The antibody covers a largely helical face of an actinomycete acetoacetyl-CoA synthetase, along with the loops beside it, where charged side chains alternate with nonpolar patches. All complex structures here are predictions, and effects on binding are read from their computed interface scores rather than measured.

Target: MEELKEIAEALVVGIEQDGGHYWMPLFVTTTDGTDVDDVLREKIRNAIRHGASPRHVPDEIIQAPGIPHTRTGKKLEVPVKRLLRGDAPDTVVDPGSVDRPELIDWYARIGAAHRTRRGIALGSAPSRSATRHDERALQ

Starting Fv: VH: EVQLLESGGGLVQPGGSLRLSCAASGFTFSFSLTSWVRQAPGKGLEWVSAINDDGSSTYYADSVKGRFTISRDNSKNTLYLQMNSLRAEDTAVYYCAKLSYKSSYWGQGTLVTVSS VL: DIQMTQSPSSLSASVGDRVTITCRASQSVILLLNWYQQKPGKAPKLLIYAAFALASGVPSRFSGSGSGTDFTLTISSLQPEDFATYYCQQDLNYSSITFGQGTKVEIK

Predicted structure:
Amino acid sequence: MEELKEIAEALVVGIEQDGGHYWMPLFVTTTDGTDVDDVLREKIRNAIRHGASPRHVPDEIIQAPGIPHTRTGKKLEVPVKRLLRGDAPDTVVDPGSVDRPELIDWYARIGAAHRTRRGIALGSAPSRSATRHDERALQ
Amino acid sequence: EVQLLESGGGLVQPGGSLRLSCAASGFTFSFSLTSWVRQAPGKGLEWVSAINDDGSSTYYADSVKGRFTISRDNSKNTLYLQMNSLRAEDTAVYYCAKLSYKSSYWGQGTLVTVSS
Amino acid sequence: DIQMTQSPSSLSASVGDRVTITCRASQSVILLLNWYQQKPGKAPKLLIYAAFALASGVPSRFSGSGSGTDFTLTISSLQPEDFATYYCQQDLNYSSITFGQGTKVEIK
């Protein structure tokens, strides 16, 4: 994934969802401020398809403002997974231990958005029920 | 509870400089950004700049890059916006806002008027 | 930059009316779209985040919908305190946060 010259960093995570569904977003940052457009997304998909397998192609490719690291440079993969599942930021990581703590809030926003979208797409009991649970947890 | 109070607005000539302050209380080091958002008279909201709580990350709108500098002094719980090379289009009420993924806290705003 | 275009620019409505405001982004913001309410002489107040989620203390008559580039704020039964200007805002990119131009909701 980081083999493409347009990509500065990448982080793939796998998120189990209600009903056994799996969501696998790929977060990327670009070199030189390049925007991630459909051409670049297809380049990324093809690189993964040929370099690994079609089953490793992510469900979404999302341009991020950054990939969070510990202050010693280790990618915070498990914290990002927990944020995307809905864990509150202050239970996931200490702000003082992260190189760019504002990124934690960003991934929490993505997690909230995904959970809301999933509640609507599942067509379960009125989305208000799922939204009320998510809303309370997010507060 | 987070409370924000802006100060330092006033009348200044084009090409001049002004420093805005935002006194903050009721928060600890966190994951959110604190922003300056402005609103020209009778117009909509425009985001200007943001800084994280330890000052290590700063962000600027293209319209102000190179002219405005955001900073903070955590010993005083105060944010600053240094505005240089001011133009008439910078005339606005400037709000200080702490924005998180599910909540926002805003000051009352301070008026900056850039006029000859 | 991602431009946010609201429609309508203003509307007149009566108490009890259903009000719909739309917001269109120049490119996908996924669901990272917020709605703010602003009354004259006051700072904005967050109503909705992540396109759908109500901020704390916001009445259930407010709802959001949409995804990608097209979003809607709905007030199911307009109340006297809801006469205000409403802004959509995207925060997908921290160096390019943008607001819509606003929609003024006035009493008929």

H: and L: mark the heavy and light chains, each numbered sequentially, and unprefixed residues belong to the target. Each step modifies the reference, the best design so far.

The first step is H:D54N + L:L92V. In CDR-H2, H:Asp54 forms a salt bridge with Arg71, while in CDR-L3 the backbone of L:Leu92 hydrogen-bonds to Trp106. Predicted affinity is higher, and this becomes the reference. The pose shifts: H:Asn54 rests on Pro101, H:Phe31 reaches Asp105 and H:Ser57 bonds to Arg100, though H:Ser100 releases Arg109. L:Val92 keeps the backbone bond. Shedding a negative charge near Asp99 and Glu102 may outweigh the lost salt bridge.

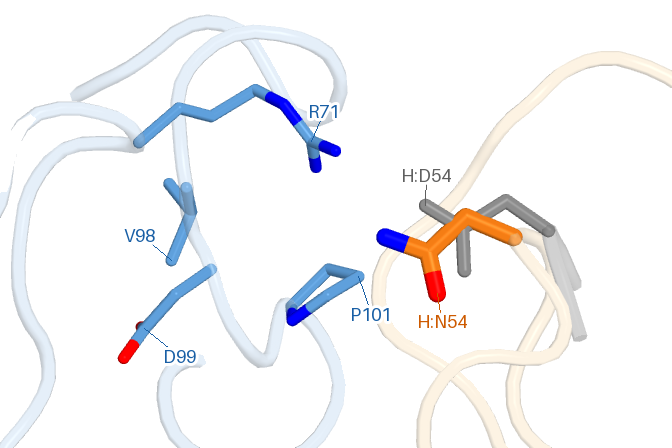
H:D54N near Arg71 and Pro101, with the old side chain gray, the new one orange and target residues blue. Each close-up shows one of several predicted models, with close polar atoms joined by dashes; some don't hold up in repeat predictions, and the text doesn't count them.

Next comes H:Y101L + L:L32Y. H:Tyr101 of CDR-H3 lies across Pro89, Asp105, Ala108 and Arg109, with a backbone bond to Asp105; L:Leu32 of CDR-L1 sits against Trp106, Arg109 and Ile110. The pair is predicted to diminish binding sharply. No reliable pose emerges, so contacts cannot explain the loss, although both replacements reshape side chains facing the central helix.

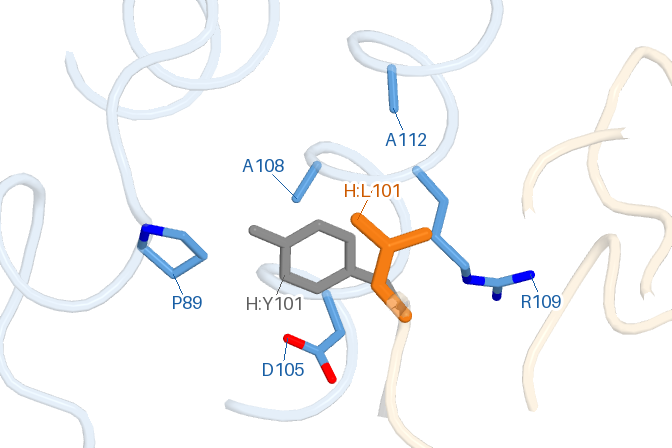
H:Y101L superimposed on the earlier pose, beside Asp105, Ala108 and Arg109.

H:S30Q + H:F31Y alters CDR-H1, where H:Ser30 grazes Pro95 and Pro101 and H:Phe31 nestles among Pro89, Val93, Pro95, Pro101 and Ile104. The variant is far inferior by the score. In a shifted pose, H:Gln30 finds no stable partner and H:Tyr31 retains only Pro95. H:Ser57 and H:Tyr59 lose their bonds to Glu102, and H:Asp53 approaches that like charge. The rearrangement probably explains the loss, whichever replacement triggers it.

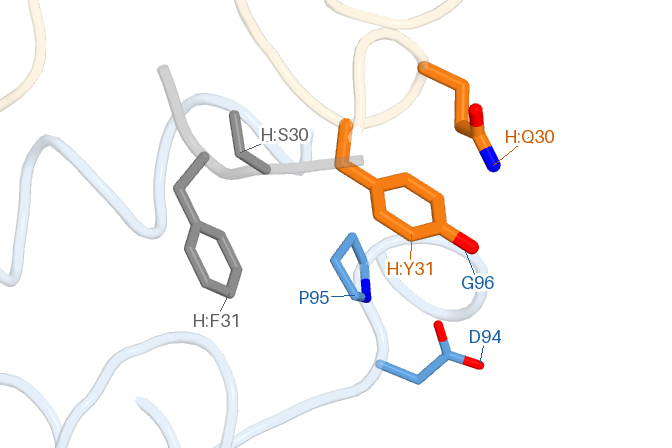
H:S30Q + H:F31Y near Asp94 and Pro95, with the old binder superimposed on the new pose.

In H:F29S + L:Y94F, the outgoing H:Phe29 only brushes Pro95, whereas L:Tyr94 leans on Glu102 and Trp106 and hydrogen-bonds to Arg109 and the Glu102 backbone. This design is predicted to bind more tightly and takes over as the reference. H:Ser29 makes no lasting contact, but H:Ser30 settles against Pro95, and L:Phe94 adds Pro65 and Leu103. That largely nonpolar patch plausibly suits a ring without a hydroxyl.

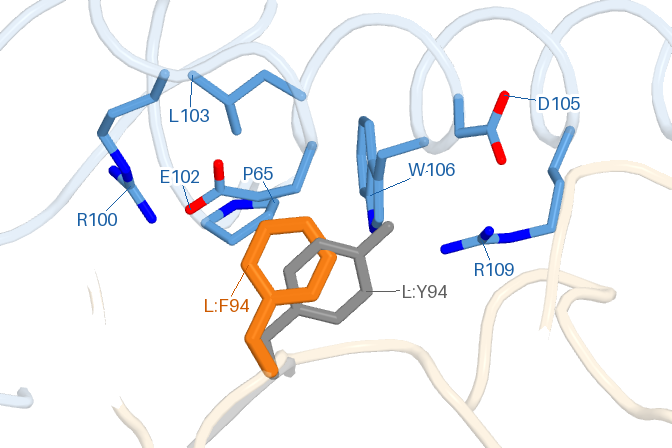
L:Y94F among Pro65, Glu102, Leu103 and Trp106.

H:Y59I + H:Y101L replaces two tyrosines: H:Tyr59, which hydrogen-bonds to Arg100 and Glu102, and H:Tyr101, which spans Asp105, Ala108 and Arg109. The change is expected to hurt. H:Ile59 has no polar group to offer and loses contact, while H:Leu101 moves toward Ala112 and gives up the backbone bond to Asp105. Either loss could be responsible.

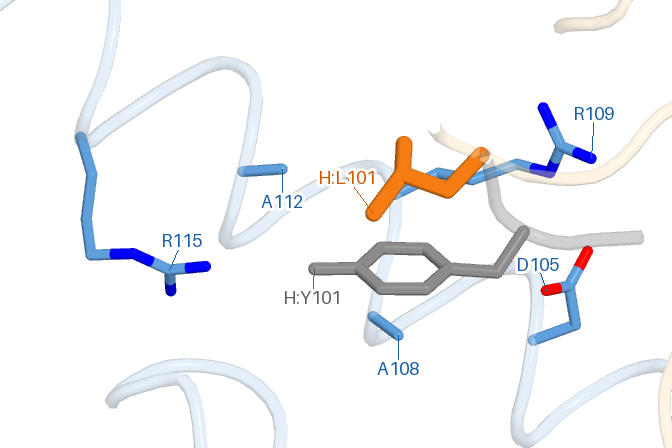
H:Y101L alongside Asp105, Arg109 and Ala112.

The following step, H:S30D + L:I30R, puts charges where H:Ser30 meets Pro95 and L:Ile30 meets Trp106 and Ile110. Predicted affinity is lower. H:Asp30 only skims the prolines. L:Arg30 gains a salt bridge with Glu60 and touches Ile62, but it leaves its former partners and comes close to Arg41. Repulsion and lost packing may cost more than the new ion pair returns.

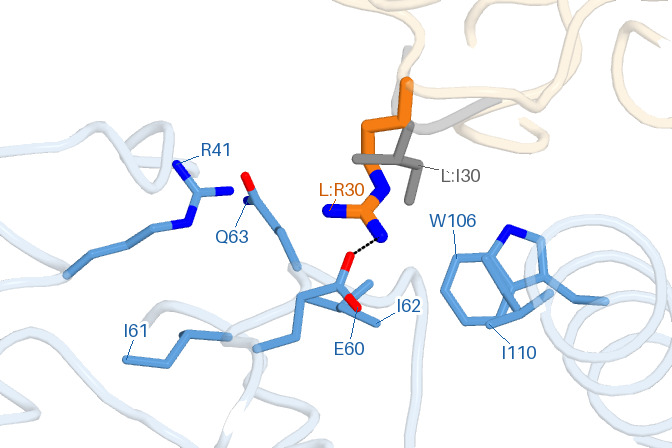
L:I30R with Arg41, Glu60, Ile62 and Trp106.

With H:Y59P + L:I30P, prolines replace the tyrosine bonded to Arg100 and Glu102 and the isoleucine against Trp106 and Ile110. The result is inferior by the score. Neither proline engages the target, and H:Ser57 also lets go of Glu102. Proline probably lacks the reach for either job, and it constrains the backbone as well.

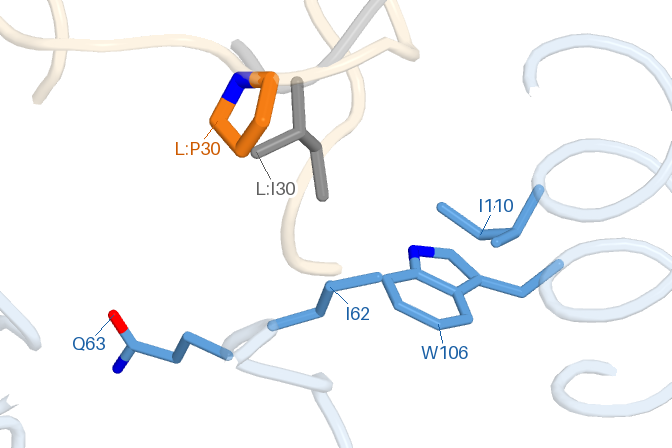
L:I30P near Ile62, Trp106 and Ile110.

L:I30D + L:F94Y changes the same isoleucine and restores the hydroxyl to the ring that touches Pro65, Glu102, Leu103 and Trp106. The variant is predicted to bind more weakly. L:Asp30 merely grazes Ile62 and His114, while L:Tyr94 recovers its hydrogen bonds but leaves Pro65 and Leu103. Both positions surrender hydrophobic contact, the likely cost.

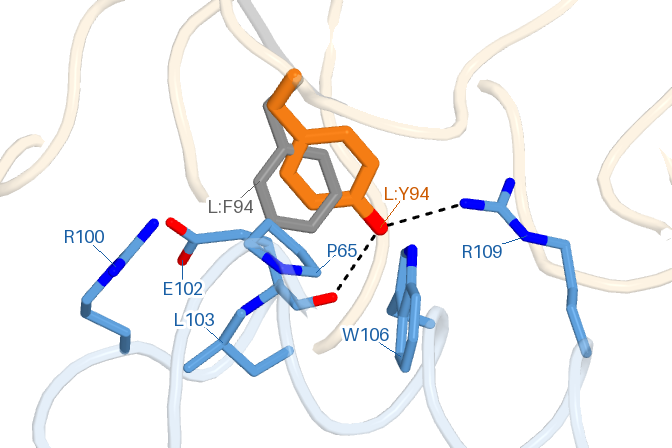
L:F94Y beside Pro65, Glu102, Trp106 and Arg109.

H:Y101L + L:F94D removes the rings lying against Asp105, Ala108 and Arg109 and against the Trp106 patch. Predicted affinity falls steeply. H:Leu101 again lacks the bond to Asp105, and L:Asp94 loses the ring's packing while placing a carboxylate near Glu102. Since H:Y101L cost less when paired with H:Y59I, the aspartate probably adds a penalty of its own.

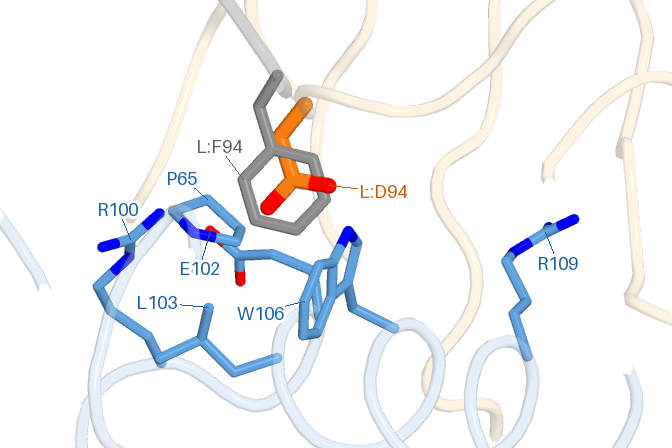
L:F94D near Glu102, Leu103 and Trp106.

H:F31Y + L:L31Y introduces tyrosines for H:Phe31, in its proline-lined hollow, and L:Leu31, which contacts Ala113 and Arg117. The score is essentially unchanged, and the reference stays. H:Tyr31 keeps much of the packing and hydrogen-bonds to the backbones of Pro89 and Val93; L:Tyr31 has the same partners as leucine. The hollow apparently can accommodate tyrosine, which casts suspicion on H:S30Q, or its combination with H:F31Y, in the earlier step.

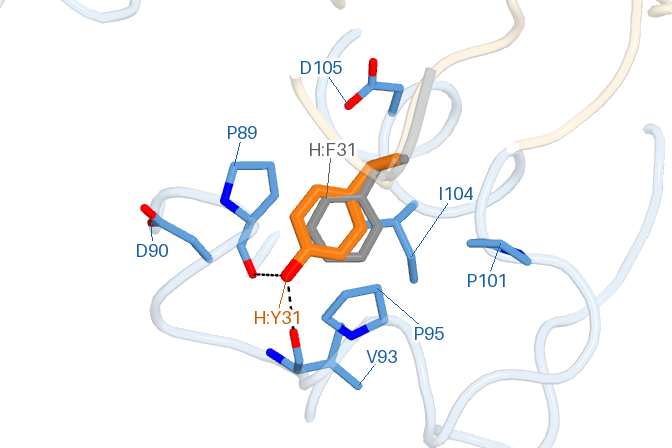
H:F31Y among Pro89, Val93, Pro95 and Ile104.

In H:S57T + L:L32R, the serine being replaced hydrogen-bonds to Glu102, and the leucine covers Trp106, Arg109 and Ile110. This is expected to hurt badly. H:Thr57 fails to keep the bond. L:Arg32 preserves those neighbors and bonds to the Trp106 backbone, but brings its positive charge next to Arg109. Repulsion there and a looser hold on Glu102 could both contribute.

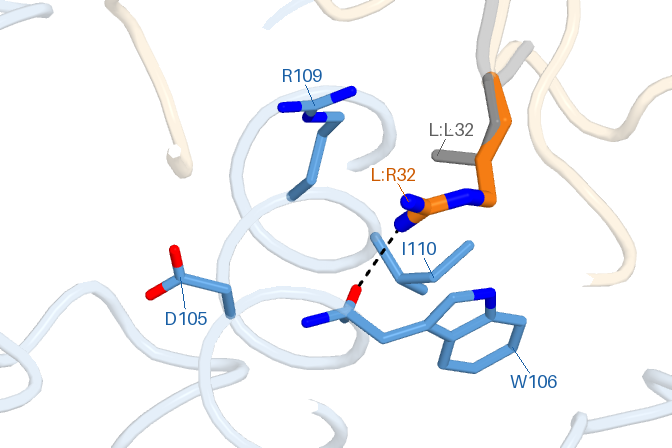
L:L32R against Trp106, Arg109 and Ile110.

H:S57N + H:S100T revisits that Glu102-bonded serine and alters H:Ser100, which lightly touches Asp105. Predicted binding is about the same, so neither replacement is kept. H:Asn57 maintains the hydrogen bond and H:Thr100 stays peripheral, suggesting that position 57 can use either donor provided it reaches the carboxylate.

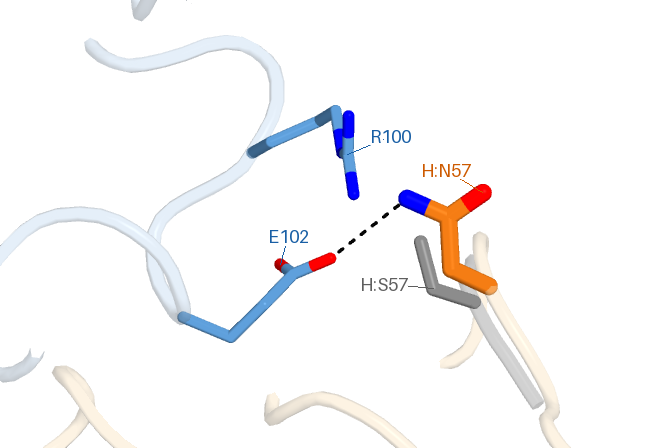
H:S57N beside Arg100 and Glu102.

L:L32S + L:F94T puts small polar residues in place of the leucine and phenylalanine that both contact Trp106. The design is predicted to bind much more weakly. L:Ser32 scarcely reaches Arg109 and Ile110, and L:Thr94 retains only Pro65. Neither now covers the tryptophan, and that lost nonpolar burial is the probable cause.

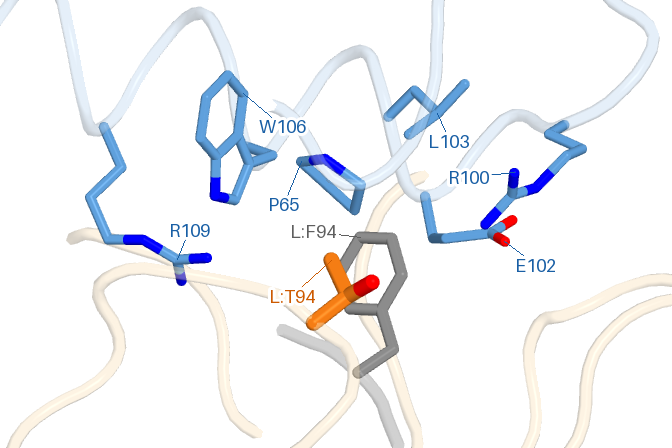
L:F94T near Pro65, Leu103 and Trp106.

H:N54R + L:F94L replaces an asparagine now only loosely near Arg71, Asp99 and Pro101, together with the phenylalanine on the Trp106 patch. The score shows no clear difference, leaving the reference in place. H:Arg54 hydrogen-bonds to the backbones of Pro95, Val98 and Asp99, while L:Leu94 holds Pro65 and Trp106 but not Glu102 or Leu103. Leucine may be an adequate substitute, or the arginine may offset a loss.

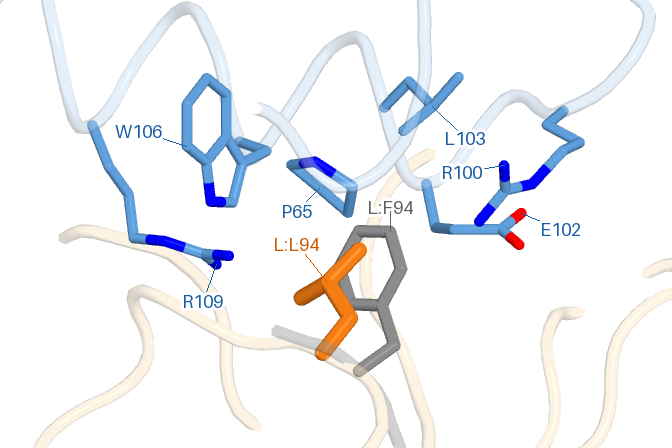
L:F94L with Pro65, Leu103 and Trp106.

L:L31W + L:A53N enlarges L:Leu31, against Ala113 and Arg117, and L:Ala53 of CDR-L2, which hardly reaches Thr116. The pair is predicted to boost binding and becomes the reference. L:Trp31 keeps the old partners and extends to Glu60, Ile62 and Ile110; L:Asn53 meets Ala112 and hydrogen-bonds to Thr116. The indole seems to bridge helix and neighboring strand as tyrosine did not, though the asparagine may share the credit.

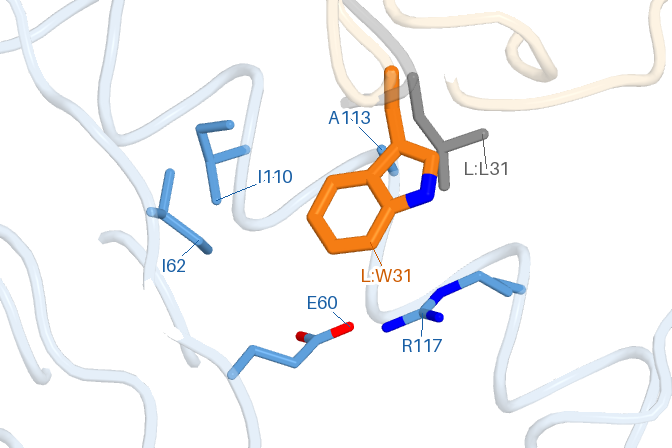
L:L31W among Glu60, Ile62, Ile110, Ala113 and Arg117.

This is the best design overall, carrying H:F29S + H:D54N + L:L31W + L:A53N + L:L92V + L:Y94F. It is far superior to the start by the score, and its interface is predicted with confidence.

Final Fv: VH: EVQLLESGGGLVQPGGSLRLSCAASGFTSSFSLTSWVRQAPGKGLEWVSAINDNGSSTYYADSVKGRFTISRDNSKNTLYLQMNSLRAEDTAVYYCAKLSYKSSYWGQGTLVTVSS VL: DIQMTQSPSSLSASVGDRVTITCRASQSVIWLLNWYQQKPGKAPKLLIYAAFNLASGVPSRFSGSGSGTDFTLTISSLQPEDFATYYCQQDVNFSSITFGQGTKVEIK

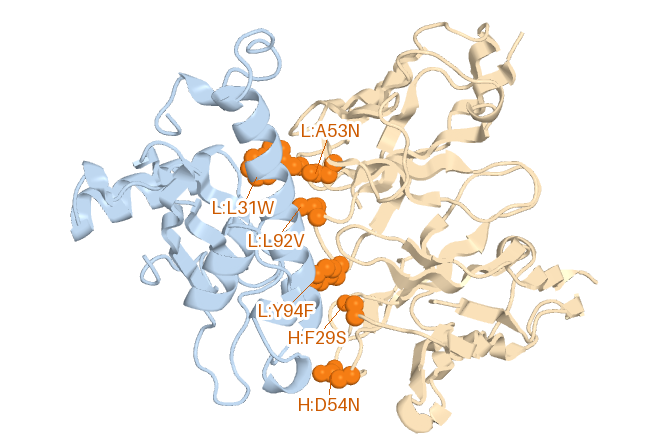
The final complex, with the target pale blue, the binder pale orange and side chains differing from the start as orange spheres.

What the predictions favor on this target is nonpolar coverage of the helix around Trp106, flanked by well-placed polar contacts. That means a large hydrophobic residue at L:94, preferably phenylalanine, leucine at L:32, and tryptophan at L:31 alongside an asparagine at L:53 to bond with Thr116. On the heavy chain, they favor an aromatic ring at H:31 for the proline-lined hollow, tyrosine at H:101 along the helix, and hydrogen-bond donors around Glu102: H:Asn52, H:Tyr59 and serine or asparagine at H:57. L:Asp91 supplies the counter-charge to Arg109 throughout the changes from start to final design.

The models argue against acids near Glu102, a positive charge beside Arg109, small polar residues over Trp106, and charge or proline at L:30. An extra hydrogen bond or salt bridge does not reliably repay lost packing. Because every replacement was tested in a pair, these preferences for individual positions remain inferences.